A phenylalanine on a β-strand stands out at the site considered here, which spans strands, loops and helices of a zinc finger CHC2-type domain-containing protein from Gammaproteobacteria. The binder is a nanobody, and both chains are numbered sequentially, without an antibody numbering scheme. All structures and changes in binding are computed, not measured.

Target sequence: MSERIPQDFIDDLIERADIGEVIGRRVEIKKAGKEFKACCPFHNEKTPSFTVSPEKGFYHCFGCGAHGTALGFLMDYERLTFVEAIEEVAKMLGVKYLREKKI

Starting nanobody: QVQLQESGGGLVQAGGSLRLSCAASGSLGDTLLTGWYRQAPGKQRELLASIFSDGGIYYADSVKDRFTISRDNAKNTVYLQINSLKPEDTAVYYCNSIQLTSRGLAEDYWGQGTQVTVSS

Co-folded model of the target and the binder:
């Protein structure tokens, strides 16, 4: 079975998603200039090396090298499938997509 | 898919410098950033520096006063200048390209690595 989410919906979702909101709902992040910092949720550390950039739409840990987008974070941290991560971000944005209307 | 080729490693005396190159070829895709890592025997791979497609630069605290990352977009090449080298900098140095997929995910591509050996 093909899980075909329209590409233009994916593109719109990525552009509108706020990675700071996505990660901030799950990890205690603190503002540091234009970015947010935290201790990394993917490895043990005492000094914050986990950086979230809303401008770049990207997170990056200097301690362990973990990185990704908002969707990647949801898949890795909450162990969601791609479709579940899309649905979670869509829910946060208050939007629907074409797959939902076929049901 | 992107192919990465590191070069510029070698044997150098303590206090010396090298310039490492990471040449990208093939399908370049939608590159988010290029990073330099190193891995010494028996140790975990360590992120040293990153350069984002928009020009943003990130350094690990351990190297920020000795290492400089730069990019030549015309050559699709990212450089790591490594100065004031010490024996503890001995490692295989890898470049990594992180590309945005059409699904909005980050995908990693790695070079084969270039050996840097610093003699006392």
């Amino acid at each position: 079975m093909s899980e075909r989410i329209p590409q233009d919906f994916i593109d719109d979702l990525i552009e509108r998603a706020d990675i700071g909101e996505v990660i901030g709902r799950r990890v205690e992040i603190k503002k540091a200039g234009k970015e947010f910092k935290a201790c990394c949720p993917f490895h043990n550390e005492k000094t914050p090396s986990f950086t979230v950039s809303p401008e770049k739409g990207f997170y990056h840990c200097f301690g362990c090298g973990a990185h990704g987008t908002a969707l990647g974070f949801l898949m890795d941290y909450e162990r969601l499938t791609f479709v579940e991560a899309i649905e979670e971000v869509a829910k946060m944005l208050g939007v629907k997509y074409l797959r939902e209307k076929k049901i | 898919q992107v192919q990465l080729q590191e070069s510029g490693g070698g044997l150098v005396q303590a206090g010396g410098s090298l310039r490492l190159s990471c040449a990208a070829s093939g399908s370049l895709g939608d590159t988010l950033l290029t990073g330099w890592y190193r891995q010494a025997p028996g140790k975990q791979r360590e992120l040293l520096a990153s350069i984002f497609s928009d020009g943003g630069i990130y350094y690990a605290d351990s190297v920020k006063d000795r290492f400089t990352i730069s990019r030549d977009n015309a050559k699709n090449t990212v450089y790591l200048q490594i100065n004031s080298l010490k024996p503890e900098d001995t490692a295989v140095y890898y470049c990594n390209s992180i590309q945005l997929t059409s699904r909005g995910l980050a995908e990693d591509y790695w070079g084969q690595g270039t050996q840097v050996t610093v003699s006392s």

That phenylalanine, target F58, is initially surrounded by binder L32, L33, F52 and I98. Binder L47 and Y58 rest against target F62, while CDR3 reaches the helices around target F82. Each mutant is made from, and compared with, the best design so far, called the incumbent.

D54S, in CDR2, is expected to hurt badly. The aspartate only grazes target K56, and serine makes no lasting contact. So light a touch hardly explains the loss, although attraction between opposite charges may matter at a distance.

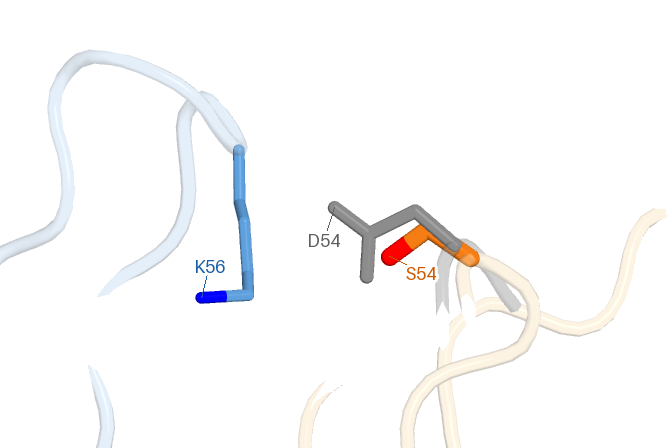
D54S beside target K56, with the old side chain gray, the new one orange and the target blue. Here and below, any dashes link polar atoms that lie close in one sampled model; the text goes by what most predictions agree on, which may be fewer bonds.

With I98Q, in CDR3, the modelled interaction gets much weaker. Both side chains lie against target F58 and H67, so the cost may come from burying a polar amide where hydrocarbon covered the rings.

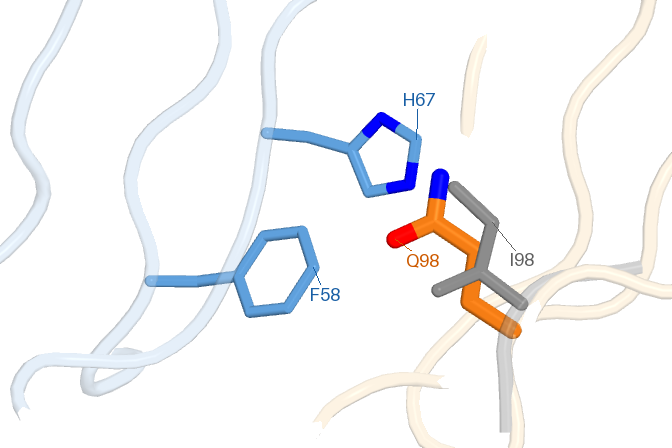
I98Q with target F58 and H67.

F52Y, in CDR2, leaves the modelled interaction about the same. Tyrosine meets target K56 and F58 as phenylalanine does, and its hydroxyl appears to add little.

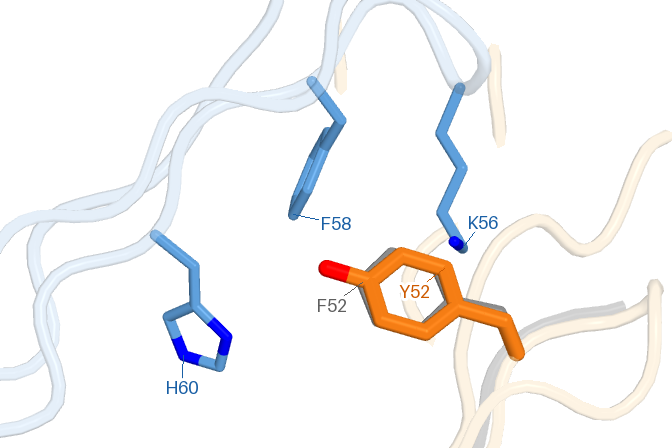
F52Y with target K56, F58 and H60.

Y58H, also in CDR2, is expected to make little difference. The smaller ring still leans on target F62, which seems sufficient in this design.

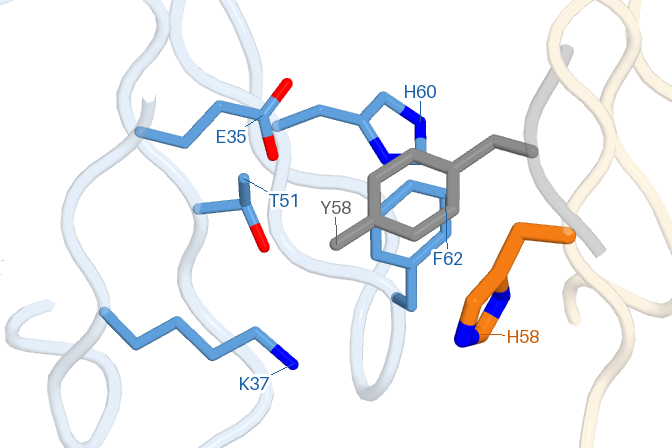
Y58H with target E35, H60 and F62.

For S102R, in CDR3, the prediction is essentially unchanged. Arginine keeps the backbone hydrogen bond to target Q7, lies along that residue and forms a salt bridge with target D11. The cost of ordering and desolvating a long, charged side chain may offset these additions.

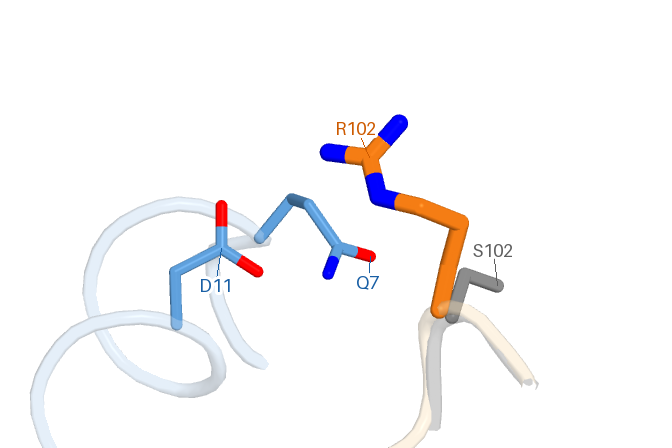
S102R with target Q7 and D11.

Next along the loop, R103Y is expected neither to help nor to hurt. Tyrosine retains the contact with target F82 and also reaches target I10, with no evident return for the extra coverage.

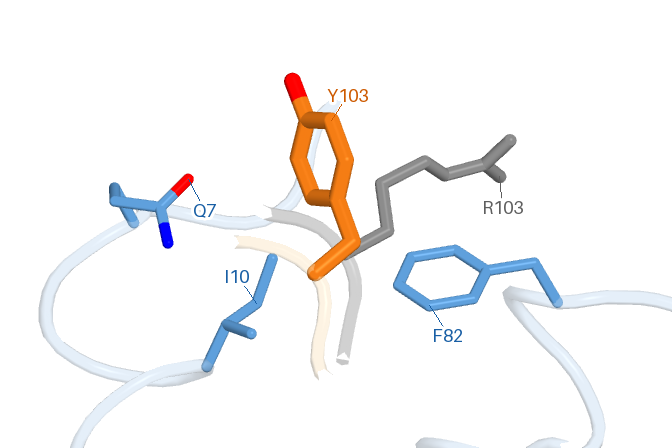
R103Y with target Q7, I10 and F82.

Combining F52Q with G104T, in CDR3, makes the modelled interaction far weaker. Glutamine leaves target K56 and F58 and merely brushes target E35. Threonine keeps glycine's backbone hydrogen bond to target T69 and touches target L71 and F82, but neighboring loop residues lose their contacts with target Q7, M75 and F82. Either mutation could be responsible.

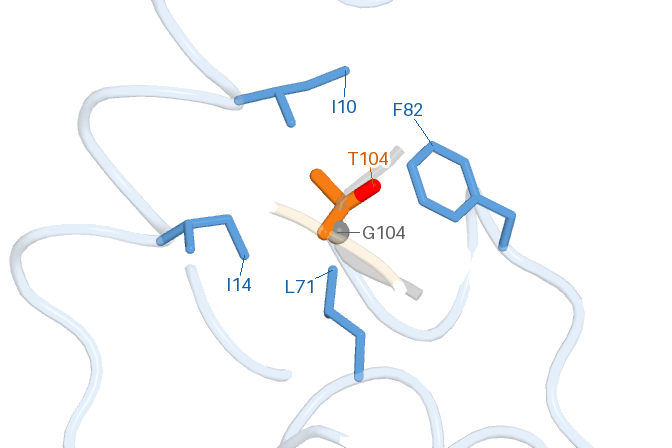
G104T with target I10, I14, L71 and F82.

G56D, in CDR2, is expected to help, and this mutant becomes the incumbent. Where glycine has no stable partner, aspartate settles against target K56 and forms a salt bridge. That attraction apparently outweighs repulsion from nearby target E35.

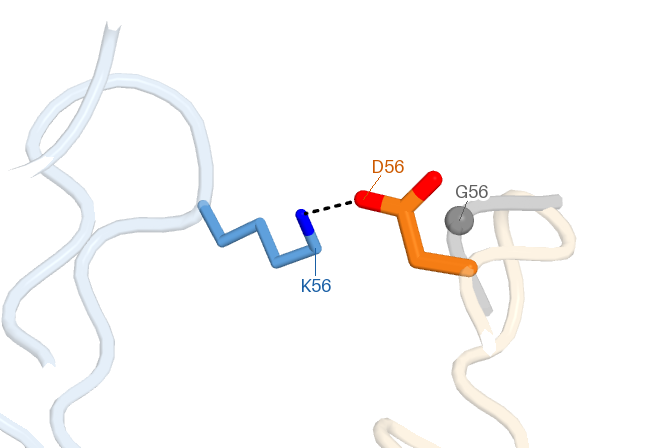
G56D with target K56.

The modelled interaction holds steady with R103M. Like tyrosine, methionine keeps target F82 and adds target I10, suggesting that several side chains can do the work of arginine's aliphatic stem.

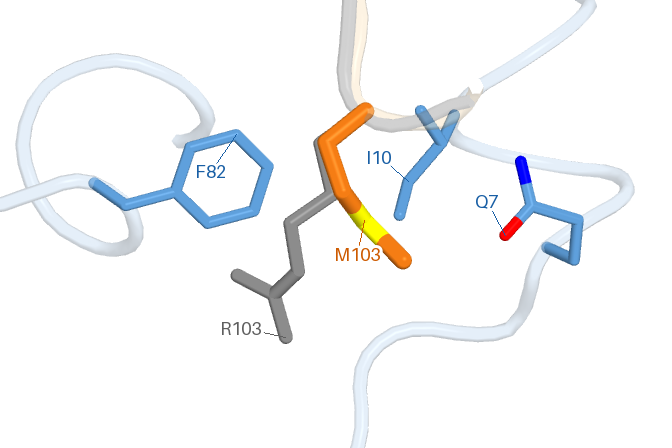
R103M with target Q7, I10 and F82.

When S102R is paired with D108E in CDR3, the modelled interaction gets stronger, and both mutations join the incumbent. Arginine again adds packing with target Q7 and a salt bridge to target D11, while glutamate rests against target H67 in place of aspartate's hydrogen bond. Elsewhere, binder L33 and I98 leave target F58, and target H60 gains a hydrogen bond from binder S50 and packing from binder L33 and Y58. This rearrangement may underlie the gain. S102R alone is neutral in the starting design, but D108E is not tested separately, so neither can take sole credit.

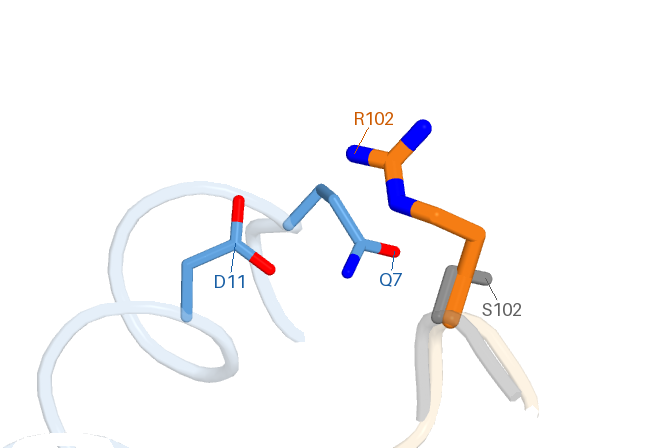
S102R in the double mutant, with target Q7 and D11.

On this incumbent, Y58H is expected to hurt. The tyrosine now hydrogen-bonds to target E35 and covers target H60 and F62, whereas histidine keeps only F62. The bond from binder S50 to target H60 also disappears. A mutation tolerated earlier thus becomes costly, probably because the tyrosine has acquired more partners.

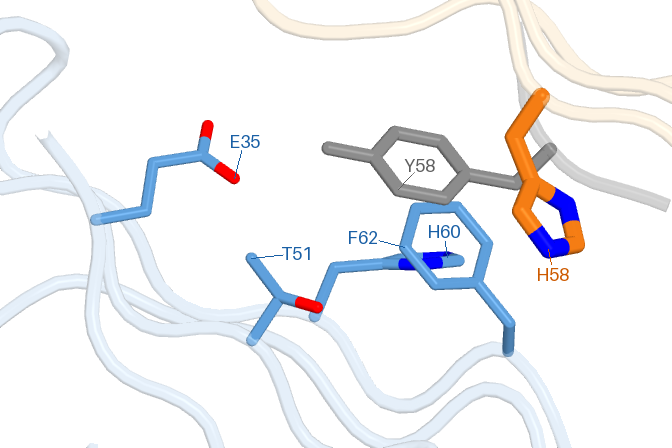
Y58H with target E35, T51, H60 and F62.

Together, L32R in CDR1 and L105D in CDR3 are expected to hurt severely. In the incumbent, L32 touches target F58, and L105 sits among target L71, M75 and F82. The mutant cannot be placed reliably, so its contacts are unknown. Charges plausibly suit neither nonpolar surface, but the two effects cannot be separated.

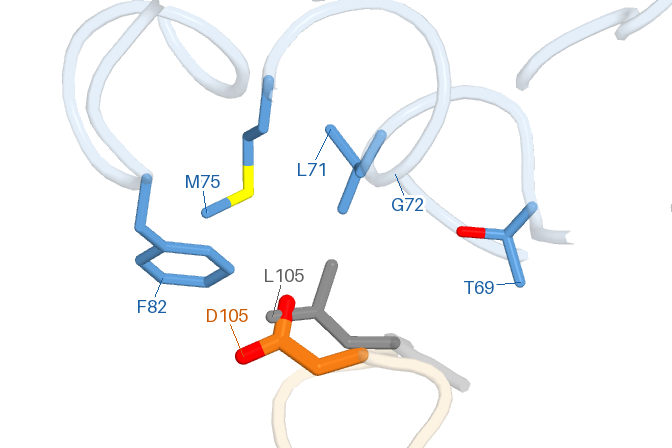
L105D with target L71, M75 and F82.

G104I makes the modelled interaction much weaker. Isoleucine preserves the backbone bond to target T69 and reaches target I10 and F82, yet binder R102 loses its backbone bond to target Q7 and binder R103 comes off F82. As in the threonine-bearing mutant, a branched side chain seems to displace a loop that fits closely with glycine.

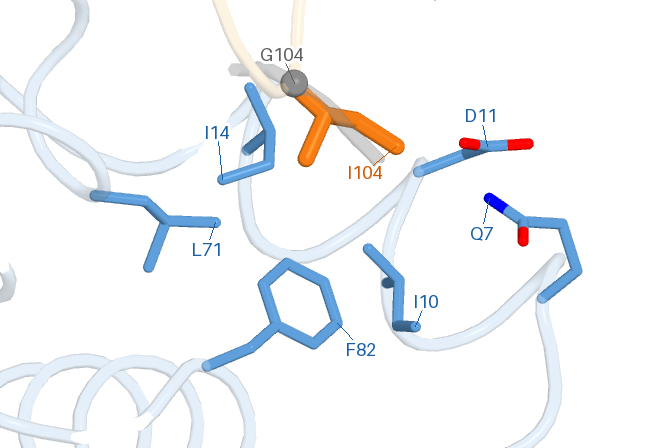
G104I with target Q7, I10, L71 and F82.

The modelled interaction gets weaker when T31I, in CDR1, accompanies Y58H. Neither threonine nor isoleucine engages the target steadily, while histidine again gives up target E35 and H60. The salt bridge from binder R102 to target D11 is also lost. Y58H could account for the decline by itself.

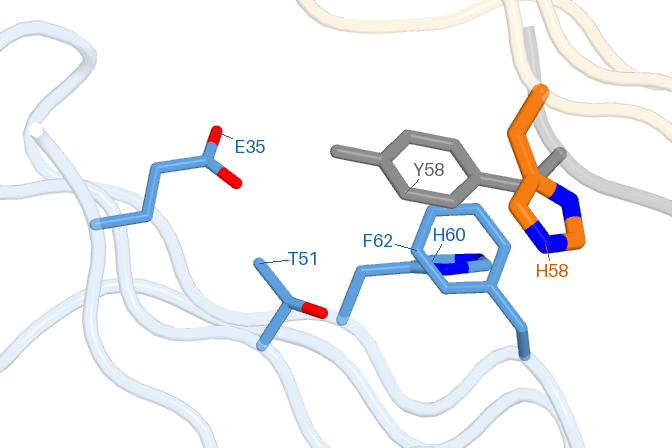
Y58H, made alongside T31I, with target E35, T51, H60 and F62.

Y58H with R103Y is expected to hurt. The new CDR3 tyrosine adds target I10 to its contact with target F82, but this evidently does not compensate for histidine's loss of target E35 and H60. The salt bridge to target D11 is again missing.

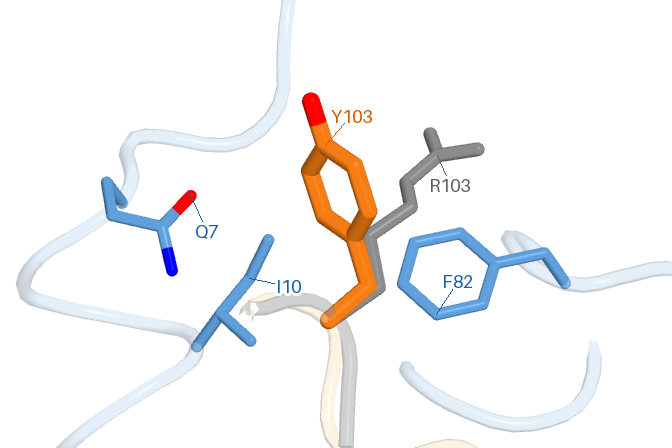
R103Y in the double mutant, with target Q7, I10 and F82.

With F52W, the modelled interaction gets far weaker. Tryptophan touches target K56, F58 and H60, just as phenylalanine now does. However, binder S50 and Y58 lose hold of target H60, and Y58 loses its hydrogen bond to target E35, suggesting that the larger ring crowds its neighbors.

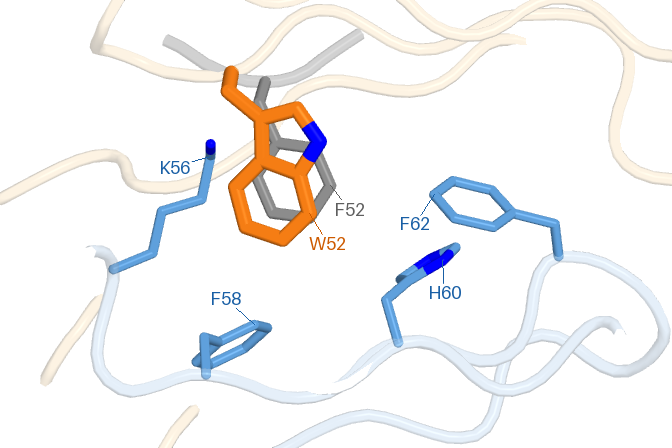
F52W with target K56, F58, H60 and F62.

At the same position, F52E is expected to hurt. Glutamate forms a salt bridge with target K56 but abandons target F58 and H60 and lies near the like charge of target E35. Binder S50 and Y58 also lose their hydrogen bonds. The ion pair seems an incomplete substitute for aromatic packing.

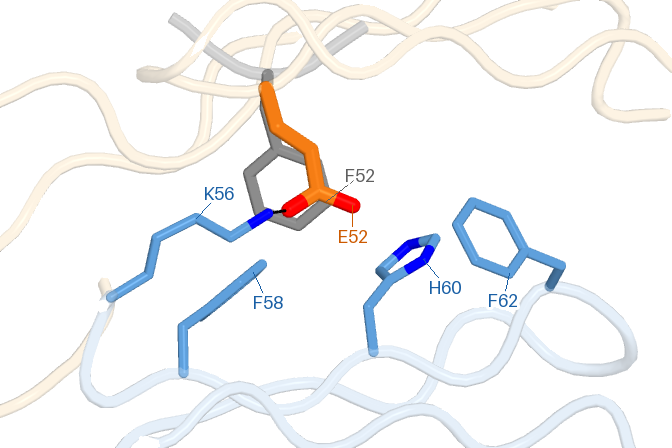
F52E with target K56, F58, H60 and F62.

The CDR2 pair D56E and Y58M gives a weaker modelled interaction. Glutamate keeps the salt bridge to target K56 but no longer nestles against it. Methionine retains target F62 while losing target E35 and H60. The latter pattern resembles Y58H, although either mutation may contribute.

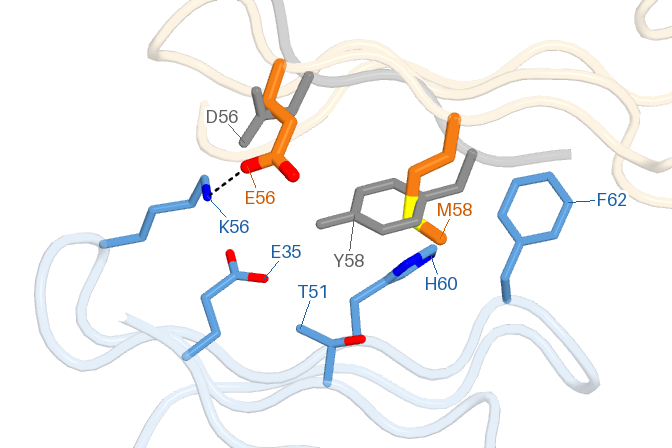
D56E and Y58M with target E35, K56, H60 and F62.

The best design overall carries G56D, S102R and D108E, and is predicted to bind more strongly than the starting nanobody.

Final sequence: QVQLQESGGGLVQAGGSLRLSCAASGSLGDTLLTGWYRQAPGKQRELLASIFSDGDIYYADSVKDRFTISRDNAKNTVYLQINSLKPEDTAVYYCNSIQLTRRGLAEEYWGQGTQVTVSS

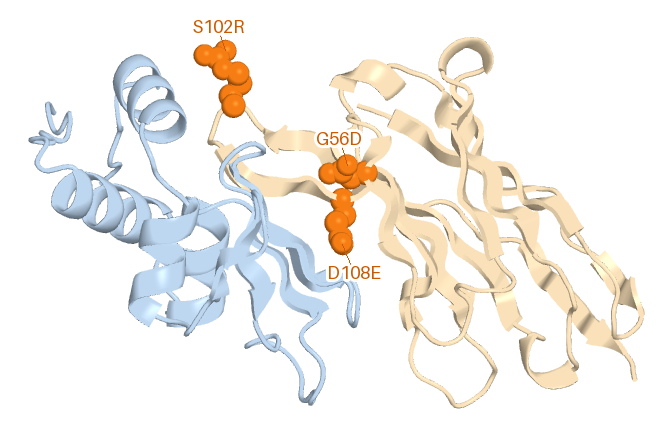
The final complex, with the target pale blue, the binder pale orange and side chains that differ from the start as orange spheres.

Over target F58, H60, F62 and H67, the predictions favor a largely nonpolar binder surface. This includes isoleucine at binder position 98, a single aromatic ring at 52, and tyrosine at 58, which can also hydrogen-bond to target E35. They favor aspartates at binder positions 54 and 56, beside target K56. In CDR3, they favor R102 together with E108, facing target D11 and H67 respectively, along with glycine at 104 and a retained L105 against target L71, M75 and F82. Binder position 103 tolerates arginine, methionine or tyrosine. The predictions argue against branched side chains at binder position 104, an oversized or acidic residue at 52, a polar amide at 98, serine at 54, and charges replacing both L32 and L105. An added contact is generally not favored when its neighbors lose their hydrogen bonds to accommodate it.